The target is a helix-turn-helix protein from Pseudoxanthomonas.

Target sequence: MKATMAIRIRRARVGASLTQTQLADQLDVHRSAVPQWEREPGGTHPSVGHLSQIAVATKVAFEWLATGRGAEHAPAQPAHDARVYAANELEAGCLDALRRVPARKQTVICKLLDELTRKR

Starting nanobody binder, numbered sequentially along the chain: DVQLVESGGGLVQPGGSLRLSCAYSGSTSSIKIVDWYRQAPGKERELVAGIEFGSPPPADSTNYADSVKGRFTISRDSAKNTVYLQMNSLKPEDTAVYYCNAFVYVRGRSYEYWGQGTQVTVSS

Structure prediction before any mutation:
């Protein structure tokens, strides 16, 4: 049987040794929010943004928390490593080059890429 | 590893009471949550009640499905390594196989263990 999102949230919180109030405090939400997220049946679902914050605070994988698929904990790679994983050699080369660019100019480059991908 | 053994199921009349036991053994200091689930024929398994193990006592925290609140009570006796489900005011809709479930956290990973289940039948 597959655990529901409410059950996965509770397990993630307890695995991180947090009370419901402590988790609510970390997410800057009212202390009643977490009991509602963990209520089964009849509770509320956190927003996608709050679900992402729960995953970070409890150090679990977002996909597992949101859907129950995949491993509960991220691989032994840094939690912020989406910026590290290039899909191919071209992307890896671009990332390496970008890292050598001053931060102010990196912003300009990212804005340009956004414009190139924008639908008219 | 953690092993769970349920007991205390049986046949009871509507309005009656029954107490289920879940004896746990093995790496018991790593247990964080013990839940009771039930599964009626043709239905999905559902959470009935849960207890989060507090440290130190009496920090245990309990939760219940709405359908059993006020009728069922989950508790534990840490000296006997047992979690109980006291079921009062039983109804025919409480008829199901009841399962004990443990959530365990070890070395940054979580594990789930299930008991074999015990049948509860509420019938005239």
């Amino acid at each position: 049987m597959k655990a529901t999102m409410a059950i996965r949230i509770r397990r993630a919180r307890v695995g991180a040794s947090l009370t419901q109030t402590q988790l609510a405090d970390q997410l800057d939400v009212h202390r009643s929010a977490v009991p509602q997220w963990e209520r089964e049946p009849g509770g509320t679902h956190p927003s996608v943004g709050h679900l992402s914050q729960i995953a970070v605070a409890t150090k679990v994988a977002f996909e597992w928390l949101a859907t129950g698929r995949g491993a509960e904990h991220a691989p032994a790679q840094p939690a912020h490593d989406a910026r590290v994983y290039a899909a191919n050699e071209l992307e890896a080369g671009c990332l390496d080059a970008l890292r050598r660019v001053p931060a102010r100019k990196q912003t300009v480059i990212c804005k340009l890429l956004d414009e190139l991908t924008r639908k008219r | 590893d953690v092993q769970l053994v349920e007991s205390g199921g049986g046949l009871v009349q509507p309005g009656g009471s029954l107490r289920l036991s879940c004896a746990y053994s093995g790496s018991t200091s790593s247990i964080k949550i013990v839940d009771w689930y039930r599964q009626a024929p043709g239905k999905e398994r559902e959470l009935v009640a849960g207890i989060e193990f507090g440290s130190p006592p009496p920090a245990d925290s309990t939760n219940y499905a709405d359908s059993v609140k006020g009728r069922f009570t989950i508790s534990r006796d840490s000296a006997k390594n047992t979690v109980y489900l006291q079921m009062n005011s039983l109804k025919p809709e409480d008829t199901a196989v009841y399962y004990c479930n443990a959530f365990v956290y070890v070395r940054g990973r979580s594990y789930e263990y299930w008991g074999q289940g015990t049948q509860v039948t509420v019938s005239s």

All structures here are computer models, and all effects on binding are predicted from them rather than measured.

Q: Round 1 tries F103A/G108R in the binder's CDR3 loop, where F103 rests on target R11 and the G108 backbone hydrogen-bonds to target H73. What consequence does this have for binding?

A: Predicted binding becomes much weaker, so the starting design remains the incumbent. No reliable pose emerges. Alanine may leave R11 uncovered, or arginine may disturb the loop.

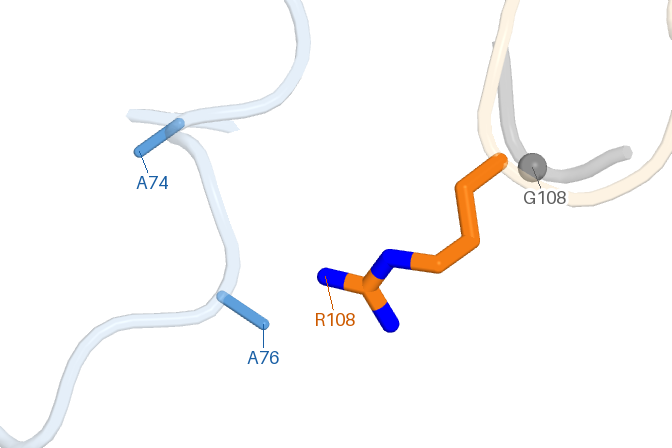
G108R near target A74 and A76, with the old residue gray, the new one orange and target residues blue. Only one of the repeated predictions is pictured each time, with dashes for its possible hydrogen bonds; the description keeps to bonds found in a majority of the models.

Q: Round 2 changes binder D35, which forms a salt bridge with target R10, and G108, the partner of target H73. Is D35Q/G108T predicted to bind more weakly than the incumbent, or more strongly?

A: Far more weakly, by prediction, and its placement is uncertain. Neutral glutamine cannot keep the salt bridge, though branched threonine may also strain the loop.

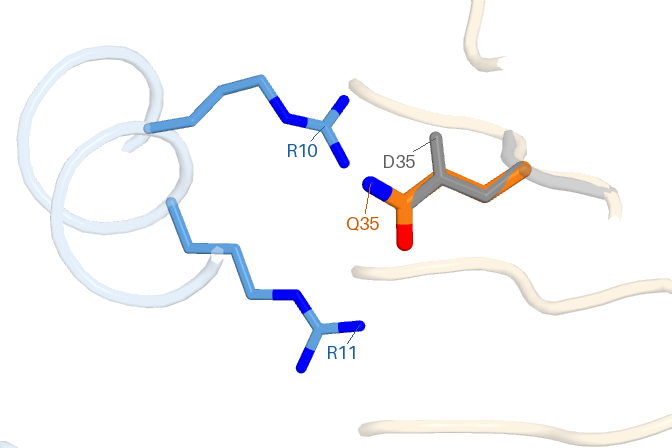
D35Q overlaid on the earlier pose, with target R10 and R11.

Q: In CDR1, binder K32 touches target V14, and I33 nestles against target R10, R11 and V14. Judge round 3's K32W/I33W: does binding drop?

A: Yes, predicted binding drops steeply. There is no dependable structure to inspect, but two tryptophans may overcrowd this patch.

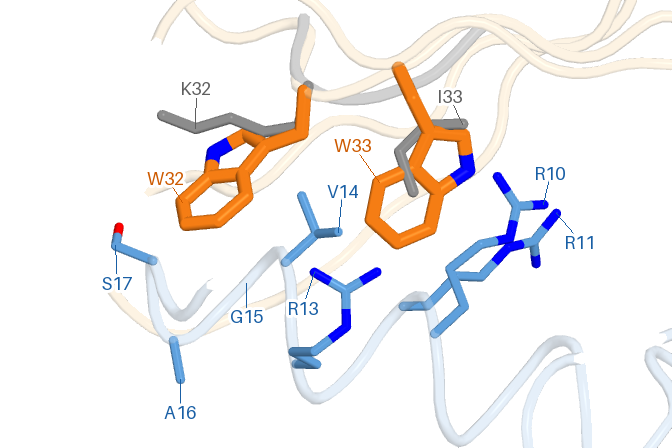
K32W/I33W overlaid on the earlier pose, with target R10, R11 and R13 through S17.

Q: Binder Y105 lies against target G15, while its CDR3 neighbor R109 grazes target H73. Is modelled binding tighter, looser or the same with round 4's Y105F/R109K?

A: Looser, by prediction. F105 contacts target R11, V14 and G15, and K109 still grazes H73, but binder N101 loses its hydrogen bond to R11. The broader packing may not repay that loss.

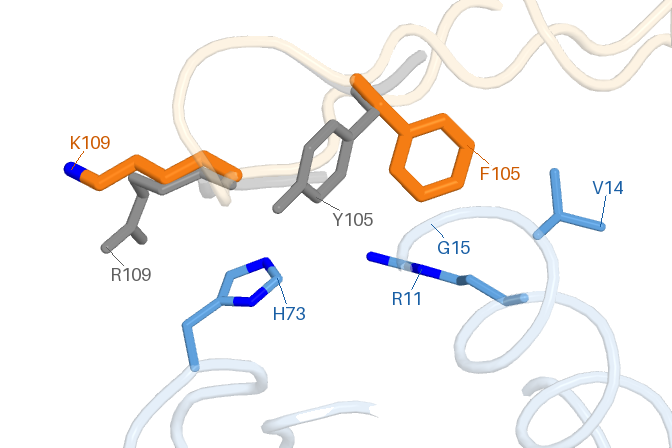
Y105F/R109K with target R11, V14, G15 and H73.

Q: Round 5 replaces the F103 ring on target R11, along with R109 at the edge of target H73. Does F103L/R109K improve binding, or is it a liability?

A: It is a serious predicted liability, with no trustworthy pose. Since a variant with R109K still docks in round 4, suspicion falls on leucine, which lacks a flat face to lay against arginine.

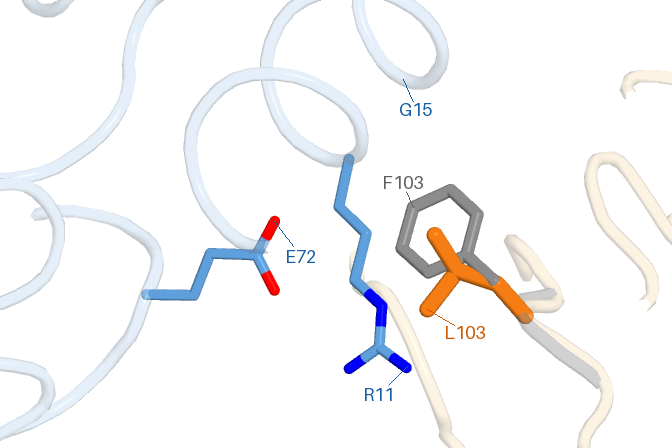
F103L overlaid on the earlier pose, with target R11, G15 and E72.

Q: Binder R109 brushes target H73, and S110 hydrogen-bonds to target E72. What's the binding verdict on round 6's R109N/S110A?

A: Unfavorable: much weaker predicted binding, and no settled placement. The pair removes a positive charge and a hydroxyl near acidic E72, but it could also alter the loop's shape, so the cause is unclear.

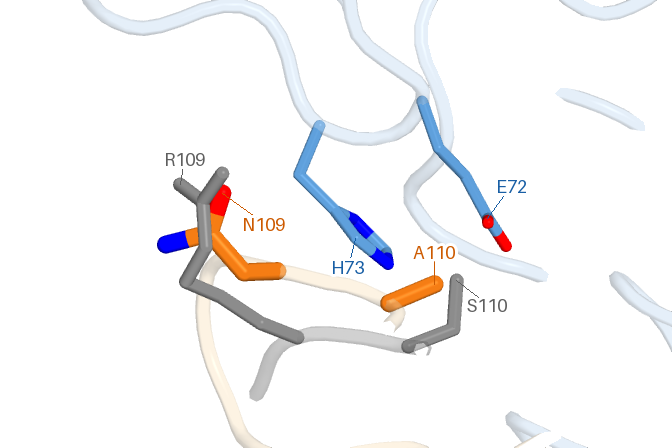
R109N/S110A with target E72 and H73.

Q: Round 7 returns to binder F103, on target R11, and G108, bonded through its backbone to target H73. What does F103Y/G108N do to binding?

A: Predicted binding becomes stronger, making this the incumbent. Y103 stays on R11 and adds a hydrogen bond to target E72, while N108 only skims H73. Keeping the ring and gaining a hydroxyl plausibly outweighs the lost backbone bond, though neither edit is tested alone.

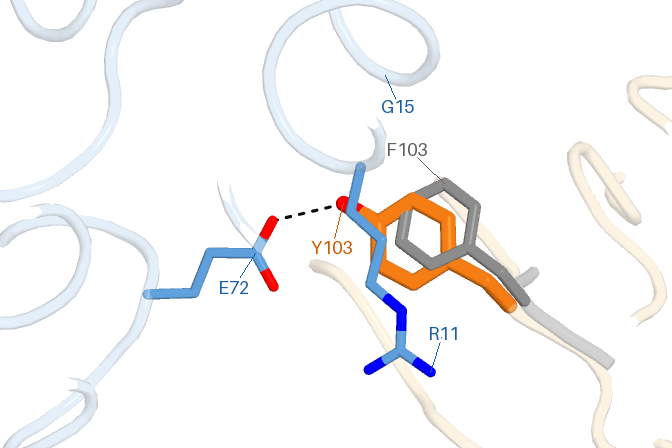
F103Y with target R11, G15 and E72.

Q: Binder I33 fits against target R10, R11 and V14, and S110 bonds to target E72. Would round 8's I33F/S110K be expected to bind more weakly or more strongly?

A: Much more weakly, as computed, and no convincing complex forms in the model. Lysine's charge should suit E72, so size may be the trouble at either position.

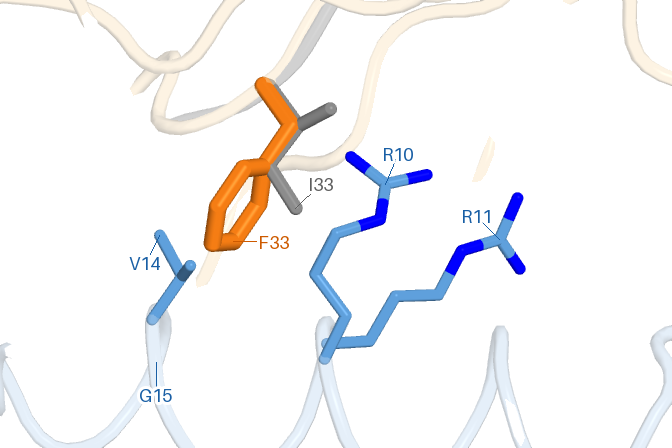
I33F overlaid on the earlier pose, with target R10, R11, V14 and G15.

Q: Binder Y103 covers target R11 and bonds to E72, while Y105 now leans on target G15 and H73. Judge round 9's Y103D/Y105N: does binding drop?

A: Yes, it is predicted to fall sharply, leaving the pose unresolved. Both aromatic surfaces disappear, and aspartate may be repelled by E72.

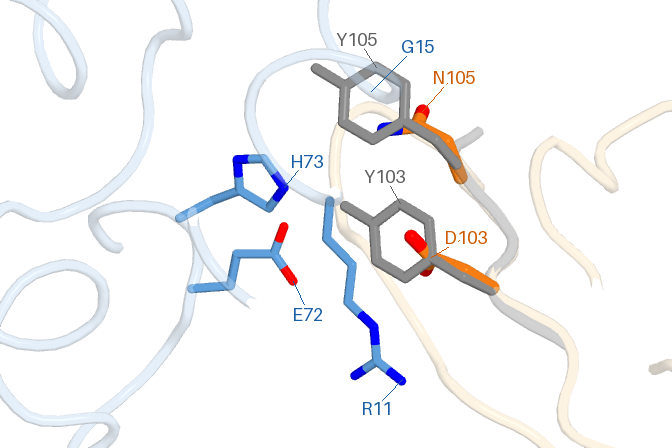
Y103D/Y105N overlaid on the earlier pose, with target R11, G15, E72 and H73.

Q: Binder N108 skims target H73, and S110 hydrogen-bonds to target E72. Give a verdict on round 10's N108G/S110G: tighter, looser or the same?

A: Tighter, as modelled, and both edits join the incumbent. The restored G108 regains its backbone bond to H73. G110 hardly reaches E72, but binder Y105 now hydrogen-bonds to it. Elsewhere, binder I33 and L47 lose their packing with target R10 and I7, respectively. The glycines may let CDR3 turn more comfortably against the target.

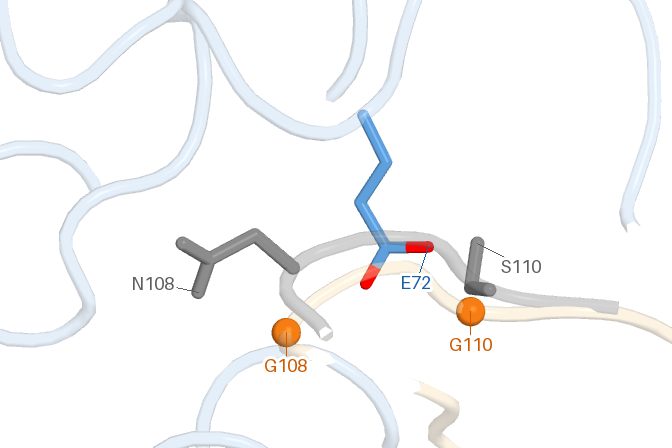
N108G/S110G near target E72, with the old binder overlaid on the new pose.

Q: Binder Y103 engages target R11 and E72, and E112 forms a salt bridge with that same arginine. Does round 11's Y103F/E112Q improve binding, or is it a liability?

A: It is a major liability in the prediction, which yields no firm pose. Phenylalanine at 103 docks in the starting design, so the lost charge is a likely contributor, perhaps compounded by the missing hydroxyl.

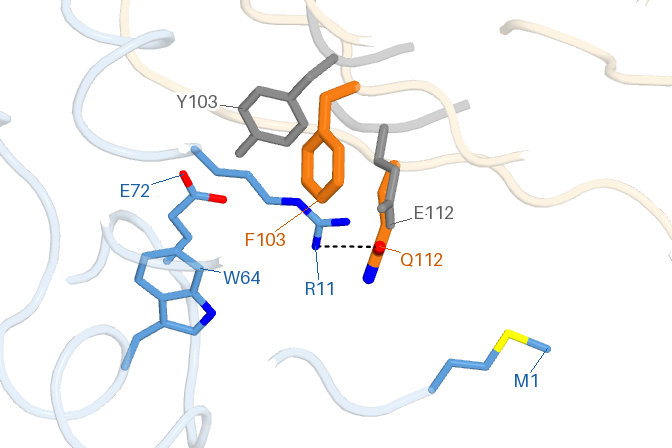
Y103F/E112Q with target M1, R11, W64 and E72.

Q: Binder D35 pairs with target R10, whereas Y113 in CDR3 has no consistent target contact. What's the verdict on round 12's D35F/Y113V?

A: Unfavorable: far weaker computed binding, without a credible pose. As in round 2, removing the acid that faces R10 is a plausible cause, although both rounds carry a second edit.

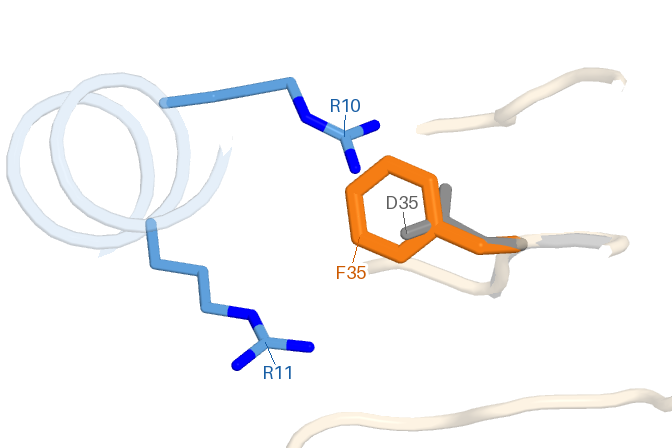
D35F overlaid on the earlier pose, with target R10 and R11.

Q: Binder K32 now only brushes target V14, while I33 sits against target R11 and V14. What consequence does round 13's K32S/I33A have?

A: Binding is expected to become much weaker, and the contacts cannot be read reliably. Alanine probably leaves a gap where isoleucine supplies nonpolar packing.

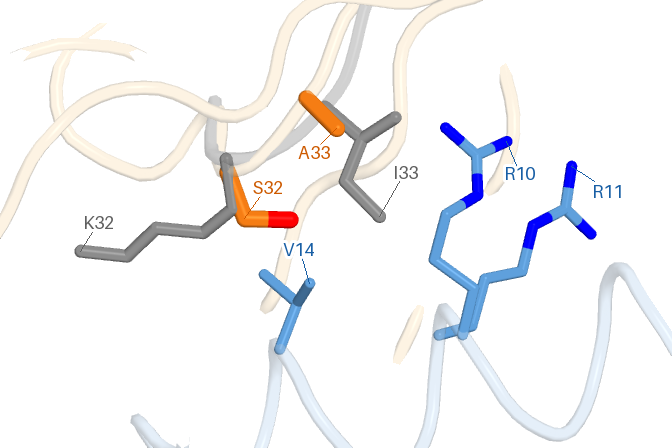
K32S/I33A overlaid on the earlier pose, with target R10, R11 and V14.

Q: Binder Y103 and Y105 both hydrogen-bond to target E72. Y103 also covers target R11, while Y105 bonds to that residue's backbone and touches target G15. Is round 14's Y103W/Y105H predicted to bind more weakly or more strongly?

A: More strongly, as modelled, and it becomes the incumbent. W103 spreads across target R11, V14 and G15, H105 touches G15 and hydrogen-bonds to its backbone, and binder I33 regains target R10. Together these gains seem to outweigh the tyrosines' lost hydrogen bonds.

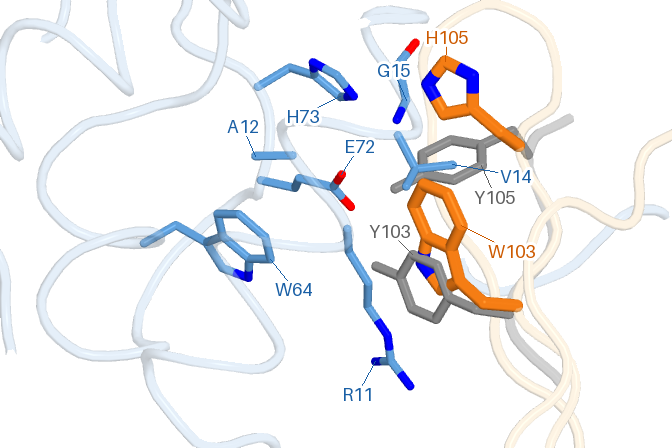
Y103W/Y105H with target residues including R11, V14, G15 and E72.

Q: In CDR2, binder E52 forms a salt bridge with target R13, touches V14 and lies near the like-charged E38. Binder Y113 grazes target N88 and E89. Judge round 15's E52D/Y113N: does binding drop?

A: Yes, predicted binding drops. D52 keeps V14 and bridges to both target R10 and R13, but N113 has no lasting contact and binder Y37 loses target I7. Those losses may matter, though the contacts do not clearly explain the result.

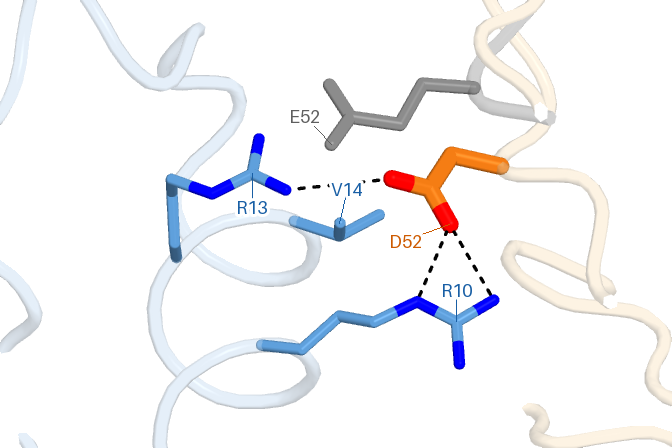
E52D with target R10, R13 and V14.

Q: Which design comes out best?

A: The round 14 design, whose predicted binding is far better than the start's and whose interface is modelled with confidence. Its net edits are F103W/Y105H/S110G.

Final sequence: DVQLVESGGGLVQPGGSLRLSCAYSGSTSSIKIVDWYRQAPGKERELVAGIEFGSPPPADSTNYADSVKGRFTISRDSAKNTVYLQMNSLKPEDTAVYYCNAWVHVRGRGYEYWGQGTQVTVSS

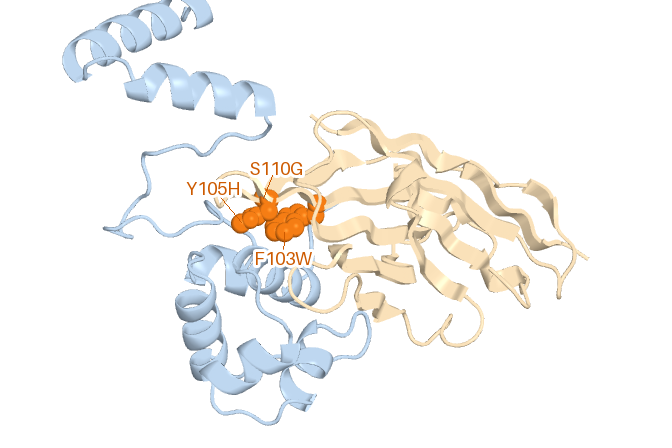
The final complex, with the target pale blue, the binder pale orange and side chains that differ from the start as orange spheres.

Q: What does this target want from a binder?

A: The predictions favor acidic partners for its arginines: binder D35 for target R10, E112 for R11 and E52 for R13. Binder D66 and R107 also pair with target R39 and D96 in the final model, but go untested.

Around target R11, V14 and G15, they favor a medium nonpolar side chain at binder 33, where isoleucine fares best, and an aromatic ring at 103, best as tryptophan alongside a hydrogen-bonding histidine at 105. They also favor glycines at binder 108 and 110, whose backbones bond to target H73 and E72 in the final model.

Because the edits come in pairs, lessons about single positions remain inferences. With that caution, the predictions argue against neutralizing binder D35 or E112, enlarging or shrinking I33, and removing the ring at 103.